# A minibinder against bacterial arsenate reductase

## The starting design

The starting design is a 71-residue helical minibinder that sits against a mostly helical patch of bacterial arsenate reductase.

Target sequence: MKVLKLFGITSCDSCKSAQRWLEEHDIEYQFHDLRQDGLEVQMLERWSDNLGWEKLLNKRSLTWRRIPEMDRENLTKARAIALMLENSTLVKRPVLERGKFTGVGFSADGYARVFKKDGR

Starting binder sequence: SAEARRRRFRRAQKELLWAIGDAKVTVEELEQILQKIARMQKEYADNPKFSRALRKVRGIAERRLAARKAQ

The two are predicted to dock like this:
């Protein structure tokens, strides 16, 4: 049985909302704090393979704006992973893993859709 | 120290990924990168976490090398 994992930062509002939703629906999960527990290449490669690195990358962050334009142009998977390893704020939050499923961000409708098969 | 070793590993990992991801990376450059990864795999064999990370970085380099050779 695959453990449900939620990756994020404890102080992040979207992460708090996702946790509250899972708890209200009696869904067991493990929380991984990207700052406290770490962000590793294994995670980023797995998420990038499942979602695509472009969906994972948080281009709305101030950190993204501060990266030189030359370094943002013609990004590849490997360079996107390197940027996210250096600056975890570039990873969209939360990341939800359920078996082979990976999702980023939180919405109640989105989570309801992901879990409706378990509830029938 | 253990902290210094971890910082050195993290820096090297990021530098490898940056080089692998260069839009114009050549077959020769990727082969040199793979040789460096192999040396690091020997250096860090005692650390399961670093070894796992290096296997992933190696895989990324190998996929990129195969793609370049097919062009």
């Amino acid at each position: 049985m695959k453990v449900l994992k939620l990756f994020g930062i404890t102080s992040c509002d979207s992460c708090k909302s996702a946790q509250r939703w899972l708890e209200e629906h009696d869904i067991e999960y493990q929380f991984h704090d990207l700052r406290q527990d770490g962000l590793e290449v294994q995670m980023l490669e797995r998420w990038s393979d499942n979602l695509g690195w472009e969906k994972l990358l948080n281009k709305r962050s101030l950190t993204w704006r501060r990266i030189p334009e030359m370094d943002r142009e013609n990004l590849t998977k490997a360079r996107a992973i390197a940027l996210m390893l250096e600056n975890s704020t570039l990873v969209k939050r939360p990341v939800l893993e359920r078996g082979k499923f990976t999702g980023v961000g939180f919405s109640a409708d989105g989570y309801a859709r992901v879990f409706k098969k378990d509830g029938r | 120290s253990a902290e210094a070793r971890r910082r050195r590993f993290r820096r090297a990992q990021k530098e490898l990924l940056w080089a692998i991801g260069d839009a114009k990376v050549t077959v020769e450059e990727l082969e040199q990168i793979l040789q460096k990864i192999a040396r690091m795999q020997k250096e860090y064999a005692d650390n399961p976490k670093f070894s796992r990370a290096l296997r992933k970085v190696r895989g990324i380099a190998e996929r990129r090398l195969a793609a370049r050779k097919a062009q």

In binder helix 1, Gln13, Lys14, Leu17 and Ile20 cover target Val41, Ala78, Ala82, Leu85 and Glu86. Binder Trp18 and the nearby loop residue Asp22 converge on target Arg79, while helix 3 runs past target Glu40, Gln42 and Glu45.

All structures and outcomes here come from a model that predicts and scores the interface, and none is confirmed by experiment. Each variant makes replacements in the best binder so far, called the reference, and is compared with it.

## Q13N/G21S/I60N

Binder Gln13 rests on target Val41 and Leu85, Gly21 makes a backbone hydrogen bond to target Thr76, and Ile60 lies against target Glu45. Replacing all three is predicted to be very harmful.

The binder shifts pose: Asn13 grazes target Glu86, Ser21 meets target Ala78 and Ile81, and Asn60 hydrogen-bonds to the backbone of target Val41. Serine may crowd a close approach that glycine allows, but no replacement can be singled out.

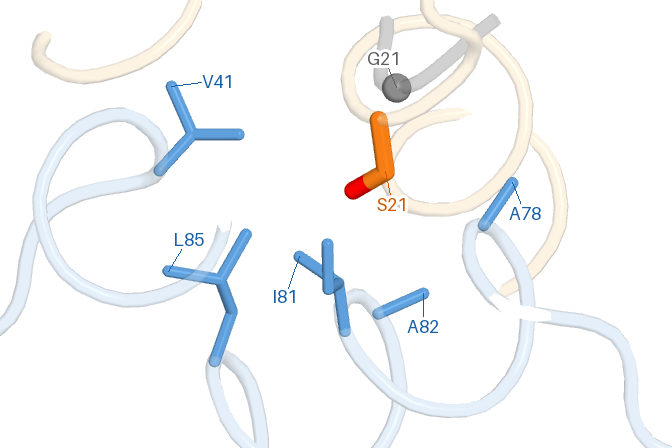
G21S near target Ala78 and Ile81, with the old binder laid onto the new pose (old side chain gray, new orange, target residues blue). These views use one predicted model apiece and draw its polar contacts as dashes; the text follows the consensus of the predictions, so the two can differ.

## W18R/R52E

Binder Trp18 lies across target Asp71, Arg79 and Leu83, with a backbone hydrogen bond to that arginine, while binder Arg52 touches target Gln42. This variant is far inferior by the score.

The model cannot place the binder with confidence. A plausible cause is the exchange of a broad ring for a positive charge beside target Arg79, although R52E may contribute.

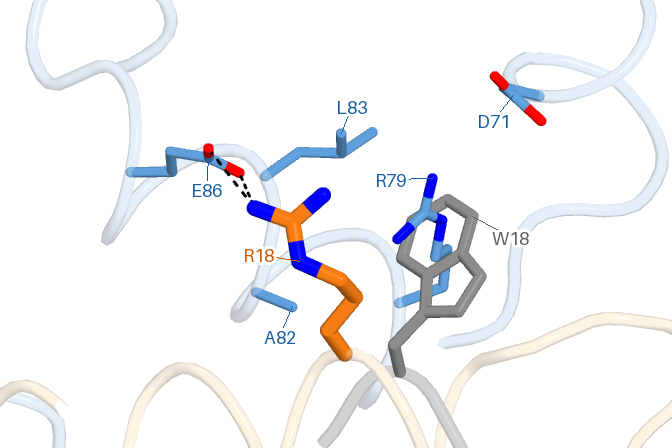
W18R among target Asp71, Arg79, Leu83 and Glu86.

## V57M

Val57, in binder helix 3, only brushes target Val41. Methionine here is predicted to be harmful. Its contact is just as faint, so the interface contacts do not explain the loss.

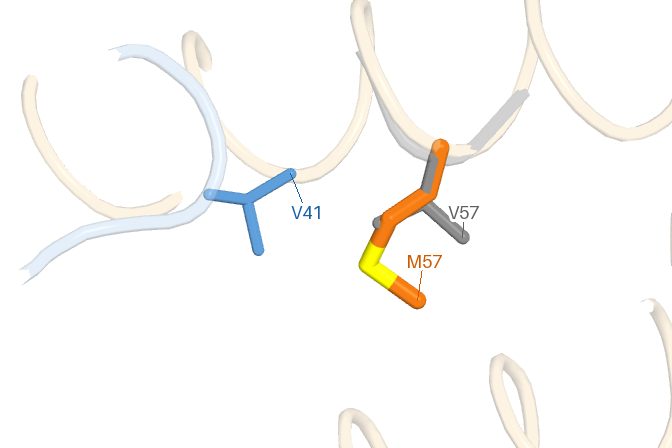
V57M beside target Val41.

## A23P

Ala23, in the binder loop after helix 1, lightly touches target Asn74. Proline is predicted to be helpful, and this variant becomes the reference.

Pro23 skims target Asn74, Thr76 and Arg79. Because proline restricts the backbone, it may act by steadying the loop that carries binder Asp22.

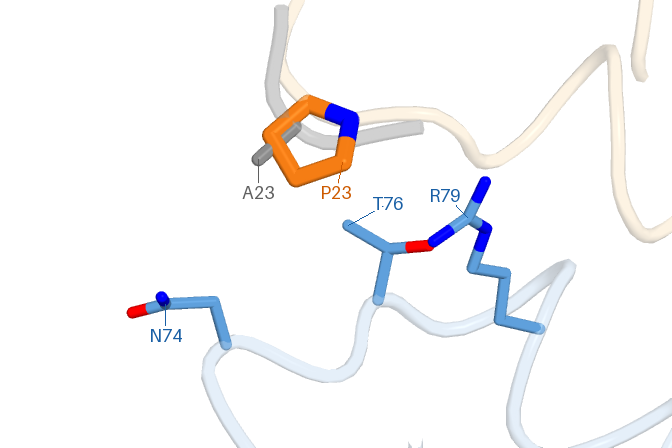
A23P near target Asn74, Thr76 and Arg79.

## K14F/L17D

In the new reference, binder Lys14 rests on target Leu85 and Glu86, and Leu17 covers target Ala82. The double replacement is predicted to be very harmful.

No reliable pose emerges. Burying an aspartate against a nonpolar surface is generally costly, which makes L17D the likelier cause.

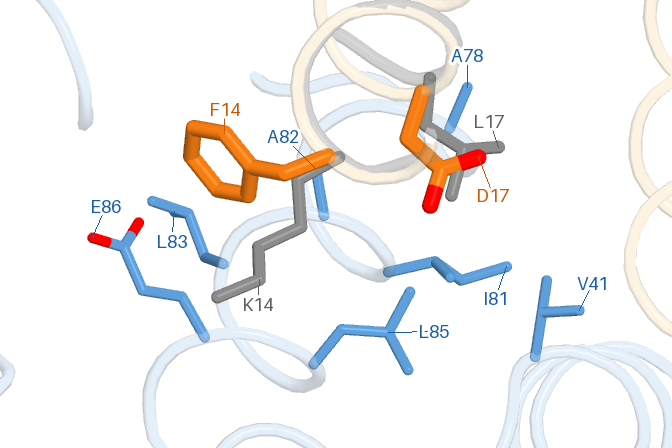
K14F/L17D laid onto the earlier pose, near target Ala82, Leu85 and Glu86.

## K49I

Binder Lys49, in helix 3, forms a salt bridge with target Glu40. Isoleucine is predicted to be harmless, but brings no gain and is not kept.

Ile49 hardly reaches the glutamate. The bridge probably contributes little, as is common for charge pairs exposed to water.

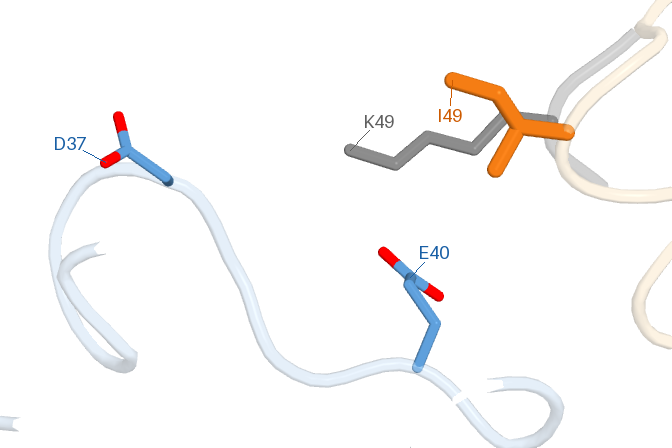
K49I near target Asp37 and Glu40.

## K14Y/L17F/W18K

These neighbors on binder helix 1 share a target helix: Lys14 meets target Leu85 and Glu86, Leu17 meets target Ala82, and Trp18 meets target Arg79 and Leu83, as well as Asp71. The score places the variant far below the reference.

Its placement becomes uncertain. Loss of the tryptophan ring, a new positive charge near target Arg79 and crowding by binder Phe17 are all possible reasons.

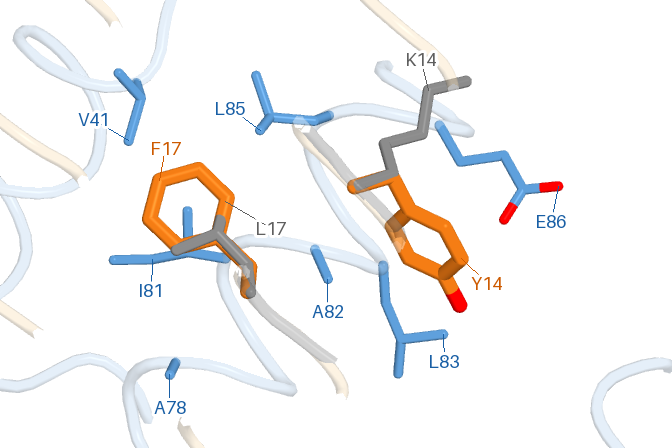
L17F and K14Y laid onto the earlier pose, near target Ala82, Leu85 and Glu86.

## D22M

Binder Asp22 lies against target Arg79 and forms a salt bridge with it. Methionine is predicted to be very harmful.

Met22 keeps only a glancing contact with the arginine, and binder Val57 loses the packing on target Val41 that it has in this reference. Since the replacement is made alone, it suggests that this charge pair matters much more than the one at binder position 49.

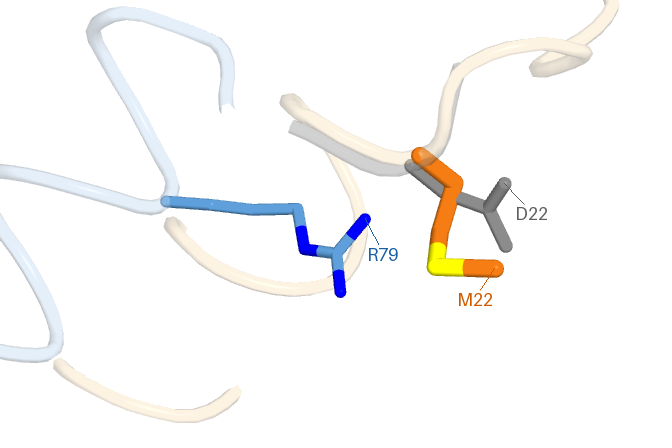
D22M beside target Arg79.

## R10F

Arg10, in binder helix 1, just reaches target Leu39 and Leu85. The phenylalanine variant is level by the score, and the reference stands. Phe10 finds no consistent partner, which suggests a peripheral position.

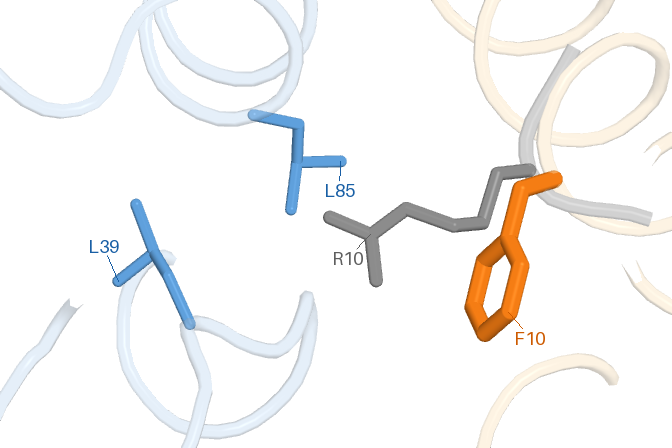
R10F near target Leu39 and Leu85.

## K14R/R52H/A53V

Binder Lys14 contacts target Leu85 and Glu86, Arg52 contacts target Gln42, and Ala53 grazes target Val41 and Gln42. The variant is superior by the score, and all three replacements carry forward.

Arg14 and His52 keep their predecessors' partners, while Val53 settles onto target Val41. Binder Lys49 loses its bridge to target Glu40, and Val57 its packing on target Val41. The larger nonpolar side chain at 53 may fill space better, though its effect is not isolated.

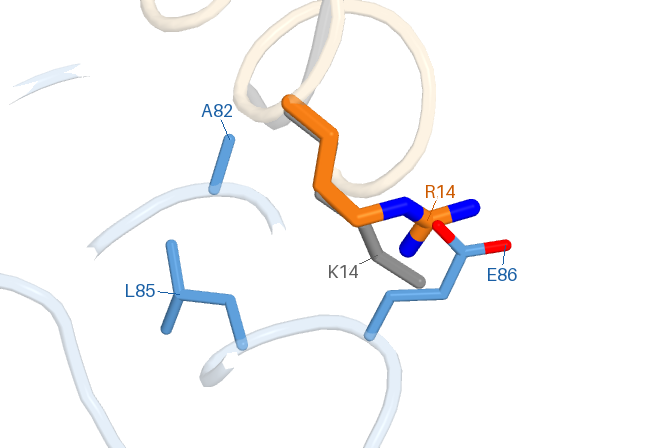
K14R near target Ala82, Leu85 and Glu86.

## R63Y

Binder Arg63, in helix 3, now forms a salt bridge with target Glu45. Tyrosine is predicted to be very harmful.

Tyr63 has no stable target contact. The binder loop also loosens, with Asp22 no longer packed against target Arg79, nor Pro23 against target Asn74. The bridge may help hold the whole binder in position.

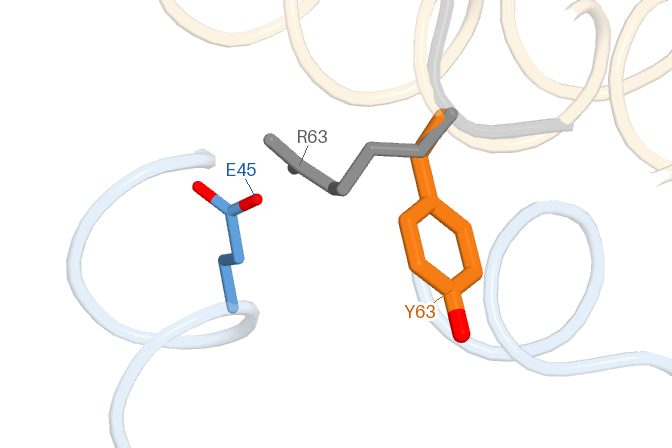
R63Y beside target Glu45.

## Q13Y/H52T

Binder Gln13 leans on target Leu85, and His52 on target Gln42. With both replaced, the design is far inferior by the score.

Tyr13 reaches target Val41 and hydrogen-bonds to target Glu45, while Thr52 disengages. Binder Arg10 gains hydrogen bonds to the backbone of target Leu39 and Leu85, but binder Gly21, Pro23 and Lys56 lose contacts with target Thr76, Asn74 and Gln42, respectively. The bulky tyrosine may tilt the binder at the loop's expense.

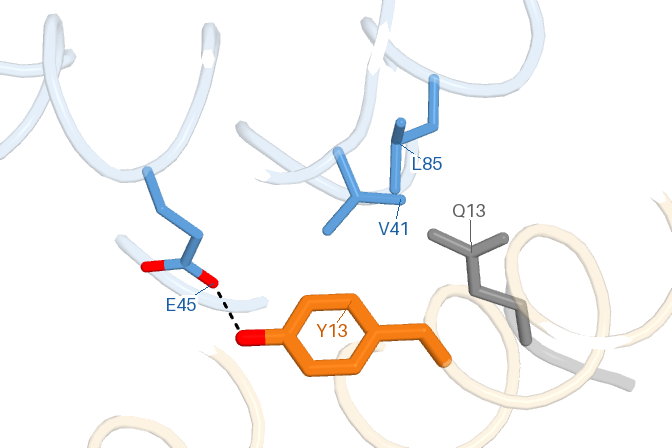
Q13Y among target Val41, Glu45 and Leu85.

## R14H

Binder Arg14 lies along target Leu85 and Glu86. Histidine is predicted to be harmless, with no advantage, so arginine stays.

His14 moves to target Ala82. Binder Ile20 and Lys56 gain packing on target Ala78 and Val41, while binder Gln13 and Val53 lose theirs on target Leu85 and Val41. These shifts appear to cancel.

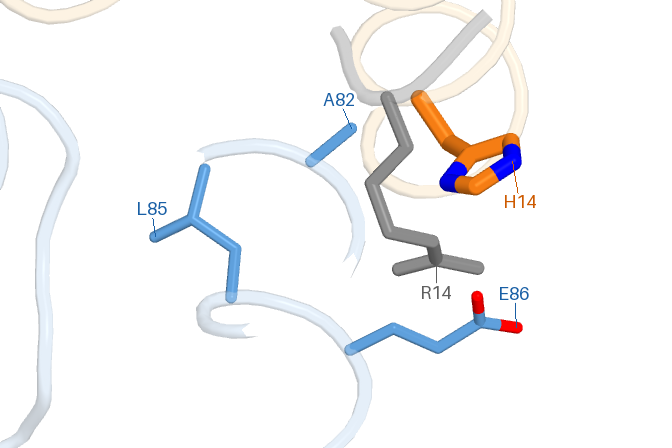
R14H near target Ala82, Leu85 and Glu86.

## W18R/A67K

Binder Trp18 spans target Asp71, Arg79 and Leu83, whereas Ala67 in helix 3 has no lasting target contact. The pair of replacements is predicted to be very harmful.

The model settles on no convincing pose. Since position 67 lies outside the interface, suspicion falls mainly on W18R.

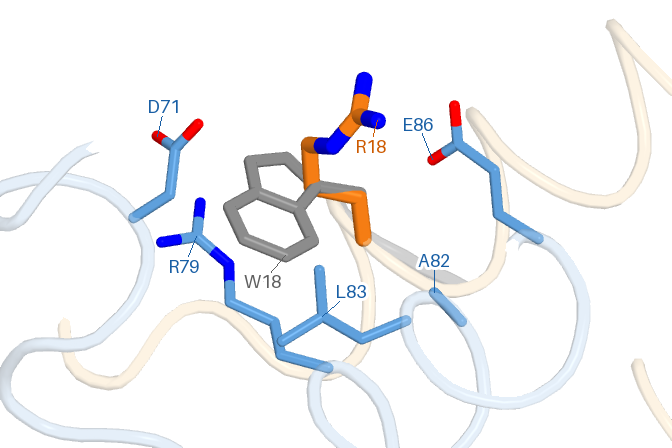
W18R laid onto the earlier pose, near target Asp71, Arg79 and Leu83.

## W18R/K56Y/R64E

Binder Trp18 sits against target Asp71, Arg79 and Leu83, Lys56 touches target Gln42, and Arg64 brushes target Thr76. By the score, the variant is greatly inferior.

Arg18 pairs with target Glu86 but lies close to the like charge of target Arg79. Tyr56 contacts target Gln42 and Glu45, and Glu64 target Ala78. Binder Gly21 loses its hydrogen bond, and Asp22 its packing. Disruption around target Arg79 would fit every variant lacking Trp18, although each carries other replacements.

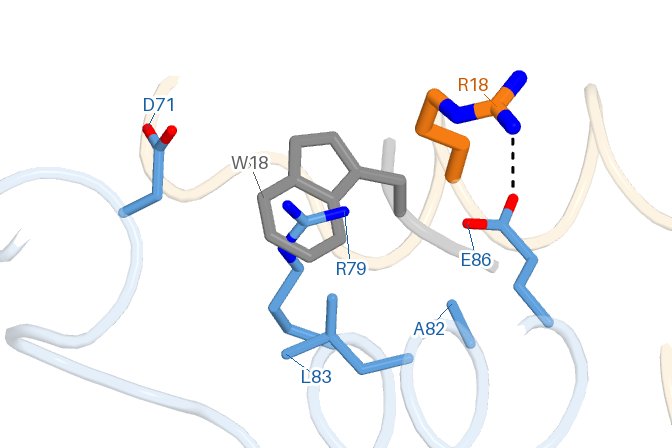
W18R near target Arg79, Leu83 and Glu86.

## R14F/K56T

Binder Arg14 contacts target Leu85 and Glu86, and Lys56 contacts target Gln42. Together the replacements are predicted to be helpful, and both are kept.

Phe14 covers target Ala82 and Glu86, and Thr56 fits among target Val41, Gln42 and Glu45. Binder Ile20 regains target Ala78, Lys49 again bridges to target Glu40, and His52 hydrogen-bonds to target Gln42, though binder Gln13 leaves target Leu85. Both helices may seat more closely, but the credit cannot be divided. That Phe14 is tolerated here also points to L17D as the trouble in K14F/L17D.

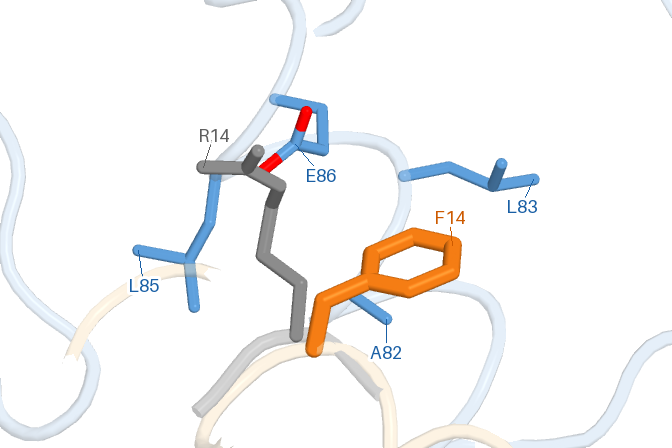
R14F near target Ala82, Leu83, Leu85 and Glu86.

## The final design: K14F/A23P/R52H/A53V/K56T

This last reference is the best overall, far superior to the start by the score, and its interface is predicted with confidence.

Final binder sequence: SAEARRRRFRRAQFELLWAIGDPKVTVEELEQILQKIARMQKEYADNPKFSHVLRTVRGIAERRLAARKAQ

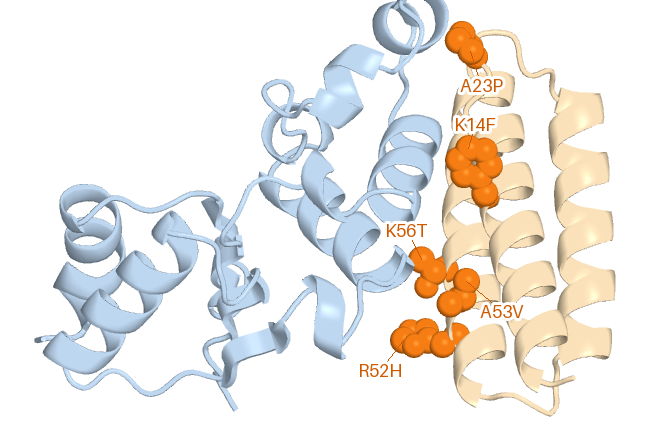
The final complex, with the target pale blue, the binder pale orange and side chains that differ from the start as orange spheres.

## What this target wants from a binder

The predictions favor a nonpolar face on binder helix 1, with Leu17 over target Ala82, Ile20 over target Ala78, and the broad ring of Trp18 across target Asp71, Arg79 and Leu83. Binder position 14 is more permissive, accepting lysine, arginine, histidine or phenylalanine.

At the end of that helix and in the loop, they favor a small Gly21 near target Thr76, an acidic Asp22 facing target Arg79, and a rigid Pro23. On helix 3, they favor a positive Arg63 paired with target Glu45. Compact Val53 and Thr56 against target Val41, and His52 beside target Gln42, belong to helpful combinations, though their separate worth is unknown. Binder positions 10 and 49 each tolerate a nonpolar replacement.

The clearest things to avoid are removing the charges at binder positions 22 and 63 and, less severely, placing methionine at 57. Combined replacements also argue against a positive residue at 18, a charged or bulkier one at 17, and changes that draw the binder loop away from the target.